# Fitting a nanobody loop to the strand and helices of PqqD

A binder for this site on PqqD, a pyrroloquinoline quinone biosynthesis protein, faces several kinds of chemistry in a small space. A short strand offers backbone hydrogen bonds, and beside it lie helices that mix greasy side chains with acidic ones. The binder here, a 124-residue nanobody, has to meet them largely with one loop, CDR3. Every structure and binding effect described below is inferred by computation, and none has been observed in an experiment.

Target sequence: MEELNTRLAQCYKKDDQLVSREIAGELILVPIRAHANELDSIFTLNETGAWIWEQLDGEKSLAEICSGLVSEFEVNTETAEQDLLEIIQNLEAIQAVVKV

Starting nanobody: QVQLVESGGGLVQAGGSLRLSCAASRRIDSFDSMAWFRQAPGKEREFVAKIELADGSTTYGDSVKGRFTISRDKGKNTVYLQMDSLKPEDTAVYYCAARTIIRGPFMTRLLYYWGQGTQVTVSS

Computed backbone of the complex, before any changes:
Amino acid sequence: MEELNTRLAQCYKKDDQLVSREIAGELILVPIRAHANELDSIFTLNETGAWIWEQLDGEKSLAEICSGLVSEFEVNTETAEQDLLEIIQNLEAIQAVVKV
Amino acid sequence: QVQLVESGGGLVQAGGSLRLSCAASRRIDSFDSMAWFRQAPGKEREFVAKIELADGSTTYGDSVKGRFTISRDKGKNTVYLQMDSLKPEDTAVYYCAARTIIRGPFMTRLLYYWGQGTQVTVSS
Repeated sequence: MEELNTRLAQCYKKDDQLVSREIAGELILVPIRAHANELDSIFTLNETGAWIWEQLDGEKSLAEICSGLVSEFEVNTETAEQDLLEIIQNLEAIQAVVKV
Repeated sequence: QVQLVESGGGLVQAGGSLRLSCAASRRIDSFDSMAWFRQAPGKEREFVAKIELADGSTTYGDSVKGRFTISRDKGKNTVYLQMDSLKPEDTAVYYCAARTIIRGPFMTRLLYYWGQGTQVTVSS
């Protein structure tokens, strides 16, 4: 299990295997690969989730993204860190993002 | 893990009726909704009908409204599509789908399970 500071130093980038669409103020992610494990799921990200998704450029660390979350959305640092790591884990599990 | 098996398809004359069944391998109240879609050759898959499994409310595509009725039998883990006043343009493969919603703080996953489909052919 990695230390919190080590995890927050990591950078992630979006995988080419998904398409994104904005519909009614929500971001929808649809896998384009025909892998059995990834078939038939659609993901919707709320405003905060969509903002995080836009920050995943392979250059910003999770710590930098977390700082932006705190300033942009009026959340405390501990909650922002926990929620960010949770969404990154979920995105990584569906191969939407990769560690750089 | 989850299997959906459609049955009841076949050949029918225009103006006739068919009832499709979709049997699930687990209790259907574990899904948030179940639905029917159809796909004719060379066309995109089209929404037909949906039932919300918590309260039983239904939604229909415009092309079938008033002619088709979706219903459920929780005891048999089955959803039905009653198709009346059938037209040649209703000819398609009909697919059963079930949806589970997994909610997180920033992201919601809509997980769909699909059956293999059953052919409906409406002759003029």

Residues are numbered sequentially along each chain, without an antibody numbering scheme. CDR3 runs along the target from Asp40 to Asn46, pairing backbone to backbone, while the binder's Pro105, Phe106 and Met107 reach the helices. Each candidate is built on the best design so far and compared with it. From here on, residues numbered above 100 belong to the binder, and the rest to the target.

## Around Asp40 and the acidic helix

What does L111K do at the margin of the site? Leu111 only grazes the target's Asp40 and Ser41.

Result: The candidate comes out ahead in the prediction and becomes the best design so far. Lys111 makes equally faint contact, and the framework residue Trp114 loses its hydrogen bond to Asp40. The contacts do not explain the gain, though a lysine may suit a mostly exposed position near an acid.

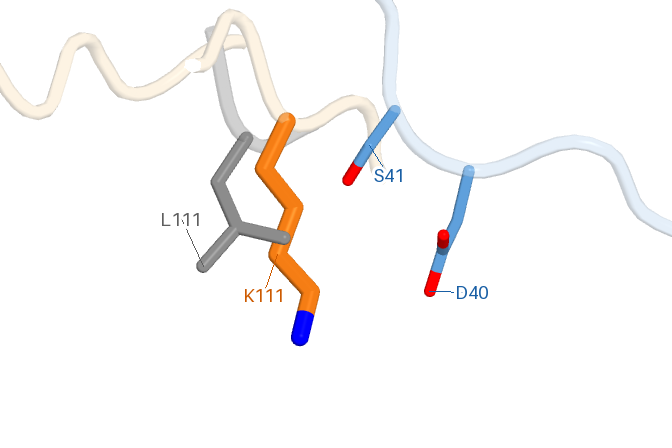
L111K beside the target's Asp40 and Ser41, with the old side chain in gray, the new one in orange and target residues in blue. Dashes in these pictures mark polar contacts in a single prediction; a bond that most other predictions lack is treated as absent in the text.

How does Y112F, which removes a hydroxyl group, fare? Tyr112 pairs its backbone with Asp40 and rests against Ile42.

Result: This is a predicted gain, and Phe112 is carried forward with Lys111. The contacts are unchanged, so they offer no clear reason. A less polar ring may simply be a better neighbor for isoleucine.

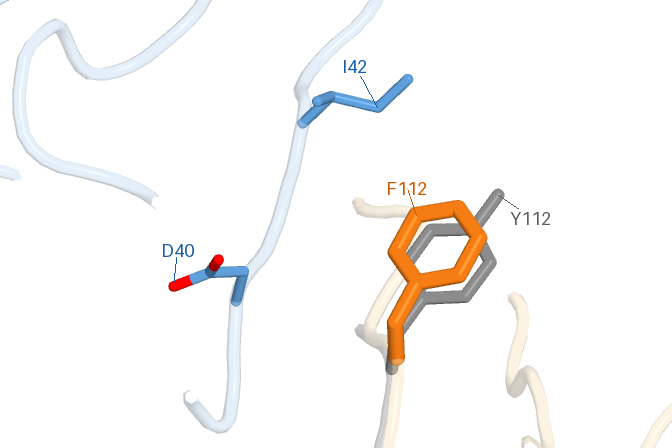
Y112F with the target's Asp40 and Ile42.

What happens when P105K puts a positive charge near the acidic helix? Pro105 touches the target through a backbone hydrogen bond to Asn46.

Result: The prediction stays about level, and proline remains. Lys105 keeps the backbone bond, lies against Asp83 and forms a salt bridge with it. Surface charges are already well served by water, so pairing them may yield little.

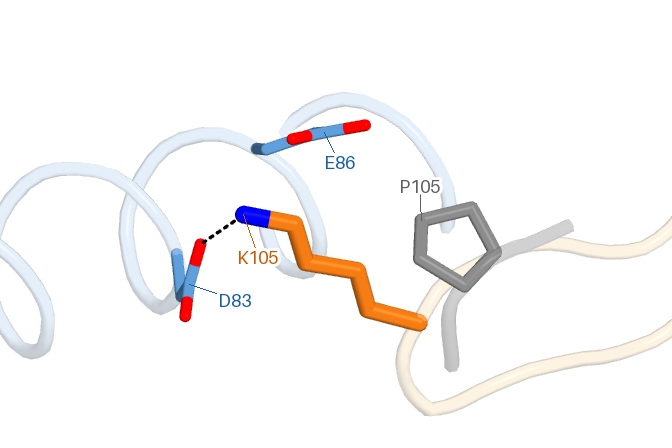
P105K with the target's Asp83 and Glu86.

What does K111L, a return to leucine, do now that Phe112 is present? Lys111 just brushes Asp40 and Ser41.

Result: The calculation disfavors it, so lysine stays. Leu111 is again scarcely in contact, and the loss comes despite new packing of Phe106 on Leu69 and of Met107 on Ile87 and Leu91. Lysine is thus preferred with either ring at 112, for reasons the contacts do not reveal.

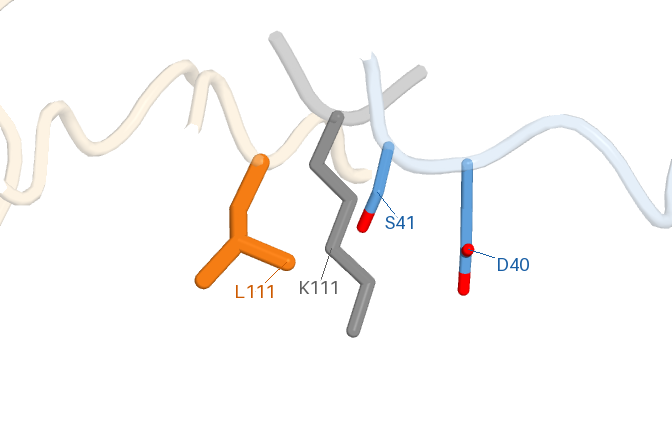
K111L with the target's Asp40 and Ser41.

## Along the strand and its flanks

How does the loop respond to R109S/F112A/Y113F? Arg109 hydrogen-bonds to Ser41 and lies across Ser41 and Phe43. Phe112 meets Asp40 and Ile42, while Tyr113 has no consistent target partner.

Result: The predicted loss is large, and the candidate is dropped. The calculation cannot place it reliably on the target. Shrinking two contacting side chains probably strips support from the strand, but the blame cannot be divided among the substitutions.

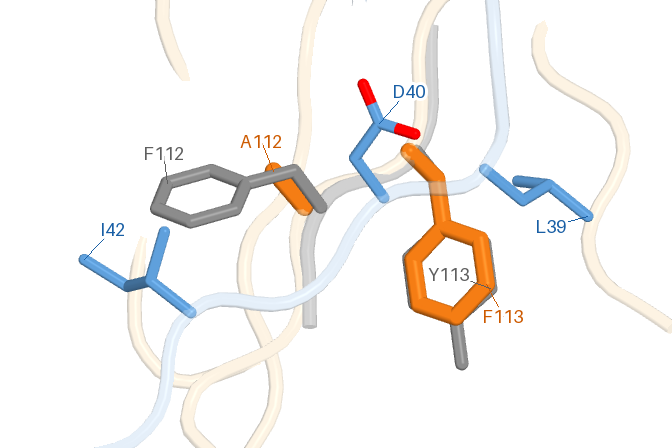
F112A and Y113F laid onto the earlier design's pose, with the target's Leu39, Asp40 and Ile42.

What about R109N on its own? It puts a shorter, neutral amide in place of the arginine that reaches Ser41 and Phe43.

Result: It is predicted to weaken binding sharply and is set aside. Asn109 still touches Phe43 but loses both the hydrogen bond and the packing at Ser41. Asparagine can form hydrogen bonds, but it seems to lack the reach for this one.

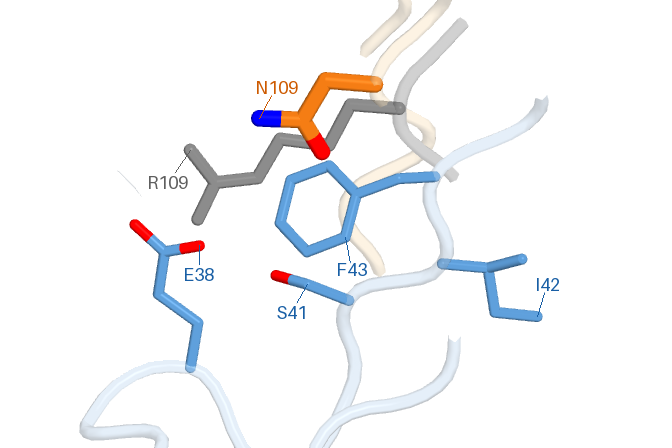
R109N with the target's Glu38, Ser41, Ile42 and Phe43.

How does a ring compare in R109Y? The residue replaced is again Arg109, with its bond to Ser41 and its packing on Ser41 and Phe43.

Result: This candidate falls far behind in the prediction, and arginine stays. Tyr109 covers Ser41, Phe43 and Ile94 but makes no hydrogen bond to Ser41. The rest of the loop picks up some packing, while Pro105 loses its bond to Asn46 and Met107 leaves Leu45. As with asparagine, the missing Ser41 bond is a likely cause, and extra packing does not make up for it.

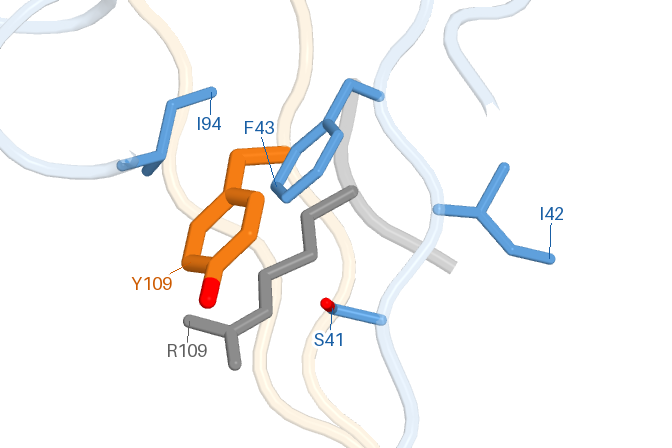
R109Y with the target's Ser41, Ile42, Phe43 and Ile94.

What comes of F106M/R109L/F112Y? Phe106 pairs its backbone with Asn46 and sits against Thr48, Asp83, Glu86 and Ile87. Arg109 engages Ser41 and Phe43, and Phe112 engages Asp40 and Ile42.

Result: The calculation strongly disfavors the combination, which is discarded. No trustworthy binding pose emerges. Leucine's side chain cannot hydrogen-bond to Ser41, and Tyr112 undoes an earlier predicted gain, so either could contribute, as could Met106.

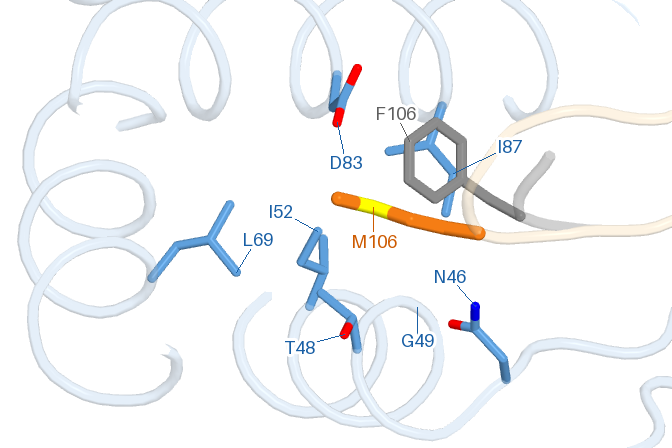
F106M with the target's Asn46, Thr48, Asp83, Ile87 and neighboring residues.

What does P105L/T108Y/F112L do along the paired backbone? The main chains of Pro105, Thr108 and Phe112 bond to Asn46, Thr44 and Asp40 respectively, and Phe112 also leans on Ile42.

Result: A large predicted loss rules this candidate out, and its position on the target is uncertain. Threonine favors an extended backbone, so replacing it with bulky tyrosine might disturb the pairing, but that substitution is never tested alone.

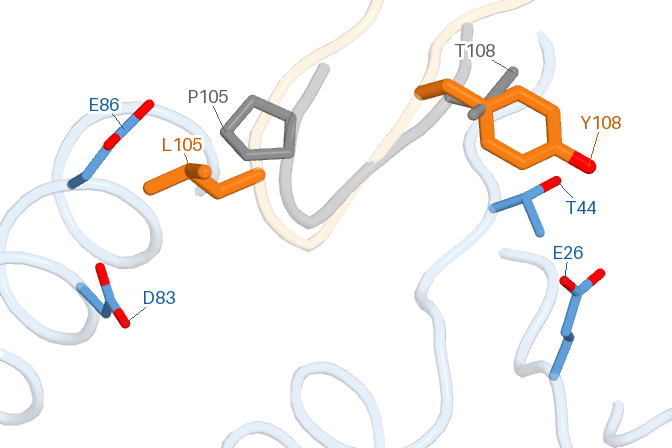
T108Y and P105L with the target's Glu26, Thr44, Asp83 and Glu86.

How does a lysine fare in L110K? Leu110 pairs its backbone with Ile42 and packs against the same residue.

Result: The candidate comes out behind in the prediction, so leucine is retained. Lys110 keeps the backbone bond but no longer packs on the target. This face of the strand appears to prefer a side chain that offers it nonpolar surface.

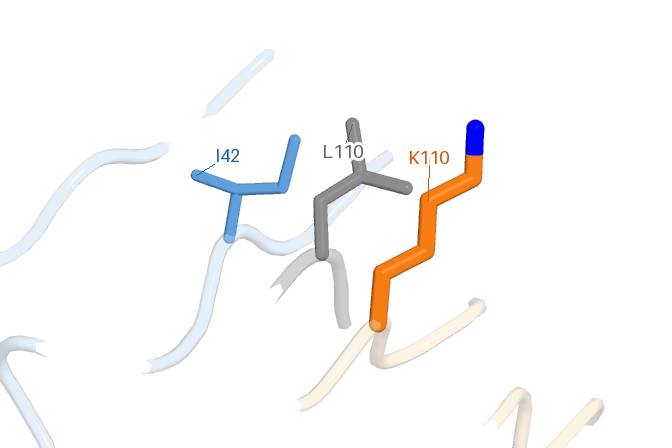
L110K with the target's Ile42.

What is the effect of P105N/R109A/Y113F? Pro105 bonds to Asn46 through its backbone, Arg109 spans Ser41 and Phe43, and Tyr113 makes no lasting contact.

Result: Predicted binding is much weaker, and nothing is carried forward. The modelled arrangement is too unsure to read contacts from. Alanine's inability to hydrogen-bond to Ser41 fits the earlier losses at 109, though the other substitutions may play a part.

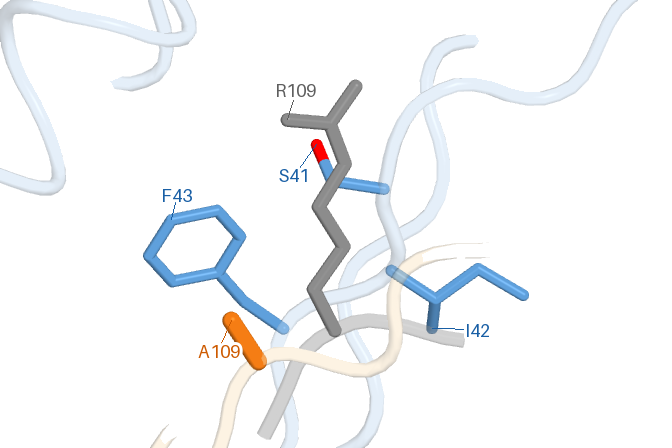
R109A with the target's Ser41, Ile42 and Phe43.

## Between the acidic helix and the strand

What happens when P105E brings a negative charge to the acidic helix? Pro105 contributes only its backbone bond to Asn46.

Result: The prediction is essentially unchanged, and proline stays. Glu105 preserves that bond while sitting near the like charges of Asp83 and Glu86. Since neither lysine nor glutamate shifts the outcome, the side chain here is probably exposed enough for water to soften charge effects.

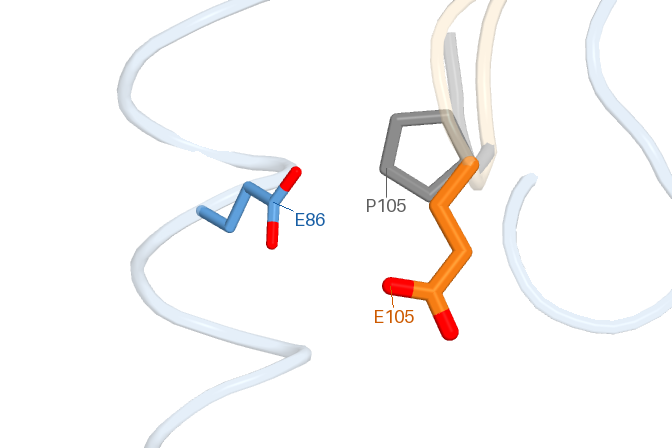
P105E with the target's Glu86.

How do the substitutions in P105R/R109E/L110Y work together? Pro105 bonds to Asn46, Arg109 bonds to Ser41 and packs on it and Phe43, and Leu110 pairs with and packs on Ile42.

Result: The combination is predicted to strengthen binding and becomes the best design so far. Arg105 keeps the Asn46 bond, forms salt bridges with Asp83 and Glu86, and lies against Glu86. Tyr110 retains the Ile42 contacts and extends onto Thr44. Glu109, despite its reversed charge, keeps arginine's hydrogen bond and packing, which suggests that reaching Ser41 matters more than being positive. No single substitution can be credited with the gain.

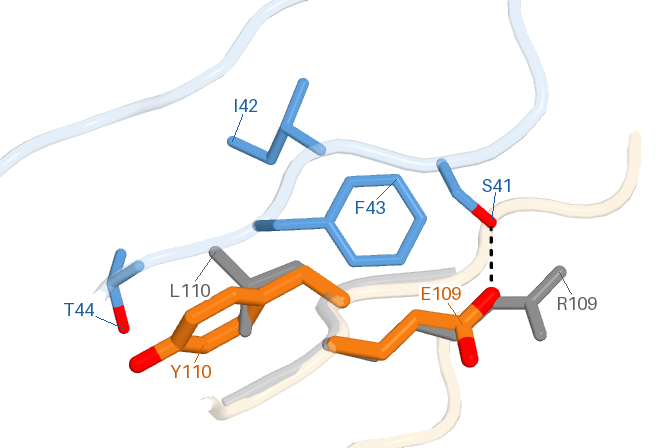
R109E and L110Y with the target's Ser41, Ile42, Phe43 and Thr44.

## The hydrophobic patch and the neighboring strand

What does R105K/F106H/M107L change at the helices? Arg105 bridges to Asp83 and Glu86. Phe106 touches both acids along with Asn46, Thr48 and Ile87, and Met107 nestles among Phe43, Leu45, Asn90 and Ile94.

Result: The calculation rates it about even, so the substitutions are not kept. Lys105 bridges only to Asp83, and Leu107 touches only Leu45 and Asn90. His106 leaves the acids but adds a hydrogen bond to Asn46, which may offset the reduced contact.

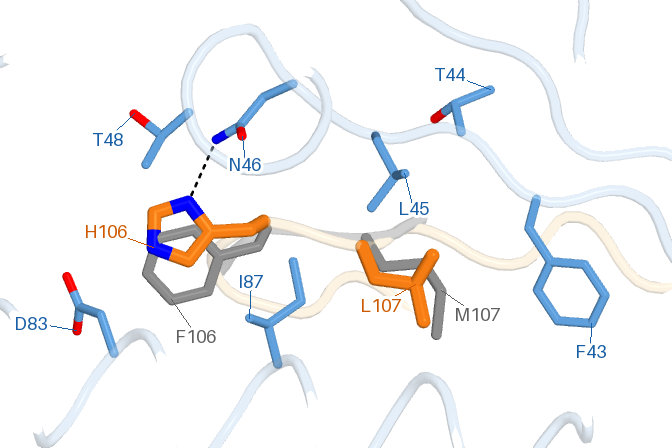
F106H and M107L with the target's Phe43, Leu45, Asn46, Thr48, Ile87 and neighboring residues.

How does the smaller, polar side chain of F106N fare? Phe106 pairs its backbone with Asn46, and its packing stretches from Asn46 and Thr48 to Asp83, Glu86 and Ile87.

Result: There is no clear predicted change, and phenylalanine remains. Asn106 keeps the backbone bond and packs only on Asn46 and Thr48, while Met107 trades Ile94 for Leu91. Like histidine, asparagine adds a hydrogen bond to Asn46, which apparently can stand in for broader packing.

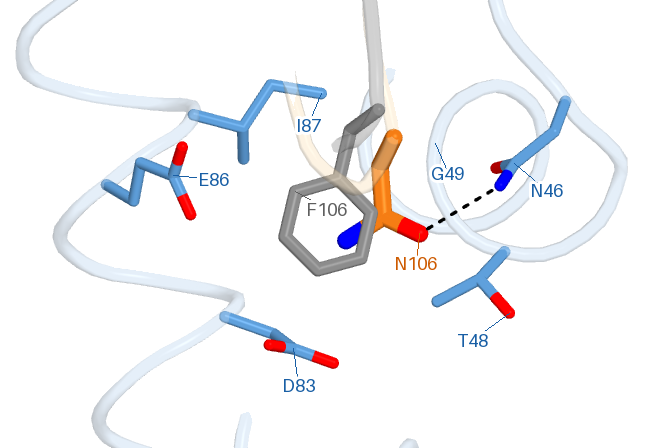
F106N with the target's Asn46, Thr48, Asp83, Glu86, Ile87 and nearby Gly49.

What does M107Y do where strand meets helix? Met107 lies among Phe43, Leu45, Asn90 and Ile94.

Result: The predicted loss is steep, so methionine stays. Tyr107 keeps Phe43, Leu45 and Asn90, swaps Ile94 for Ile87 and even hydrogen-bonds to Asn90. However, neighboring Phe106 loses its packing on Asn46 and Glu86. The rigid, polar-tipped ring may fit this largely greasy hollow less comfortably than methionine or leucine.

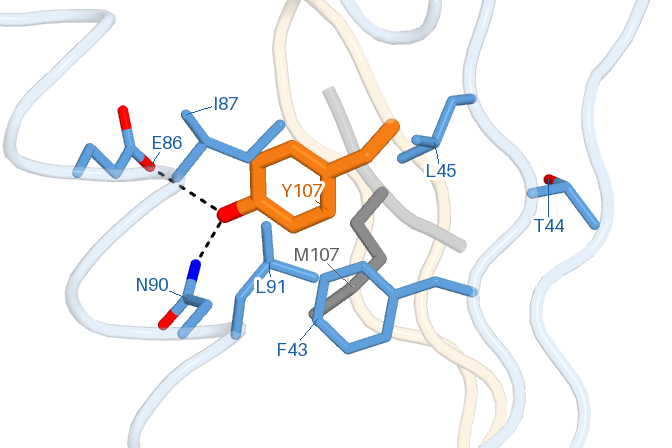
M107Y with the target's Phe43, Leu45, Ile87, Asn90 and neighboring residues.

What does removing the hydroxyl with Y110F do? Tyr110 pairs its backbone with Ile42 and covers Ile42 and Thr44.

Result: The two designs roughly tie in the prediction, and tyrosine is kept. Phe110 holds the backbone bond and the packing on Thr44, though not the packing on Ile42. The hydroxyl seems dispensable so long as the ring still rests on the strand.

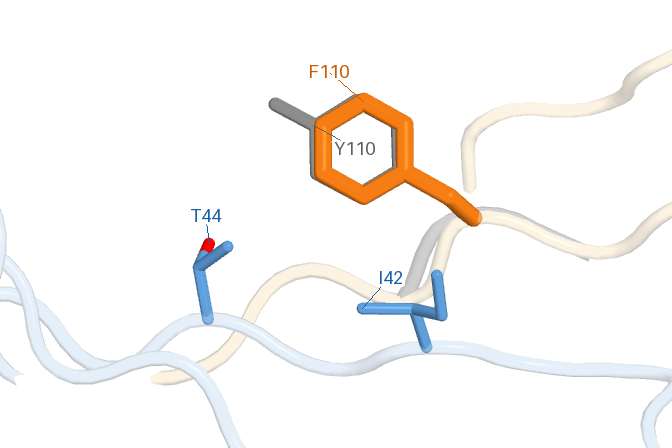
Y110F with the target's Ile42 and Thr44.

## What this site asks of a binder

The best design overall carries P105R/R109E/L110Y/L111K/Y112F. It comes out far ahead of the starting nanobody in the prediction, with a moderately confident modelled interface.

Final nanobody: QVQLVESGGGLVQAGGSLRLSCAASRRIDSFDSMAWFRQAPGKEREFVAKIELADGSTTYGDSVKGRFTISRDKGKNTVYLQMDSLKPEDTAVYYCAARTIIRGRFMTEYKFYWGQGTQVTVSS

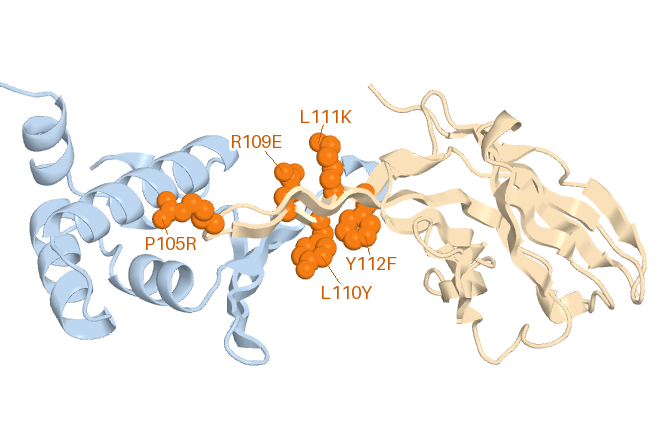
The final complex, with the target in pale blue, the binder in pale orange and the side chains that differ from the start as orange spheres.

The predictions favor a loop whose backbone pairs with the target, joining binder positions 106, 108, 110 and 112 to Asn46, Thr44, Ile42 and Asp40. On that frame, position 109 does best with a long polar side chain that hydrogen-bonds to Ser41 while lying over Phe43, as arginine and glutamate both do. Position 107 suits methionine, with leucine tolerated in one combination. Position 110 calls for nonpolar surface against Ile42 or Thr44, from leucine or an aromatic ring. Phenylalanine is favored over tyrosine at 112, and lysine over leucine at the barely engaged 111.

There is more freedom beside the acids. Position 105 accepts either charge, and 106 accepts phenylalanine or a polar residue that bonds to Asn46. The calculations argue against giving up the Ser41 hydrogen bond, placing tyrosine at 107 or placing lysine at 110, and they show that an added contact does not by itself bring a predicted gain.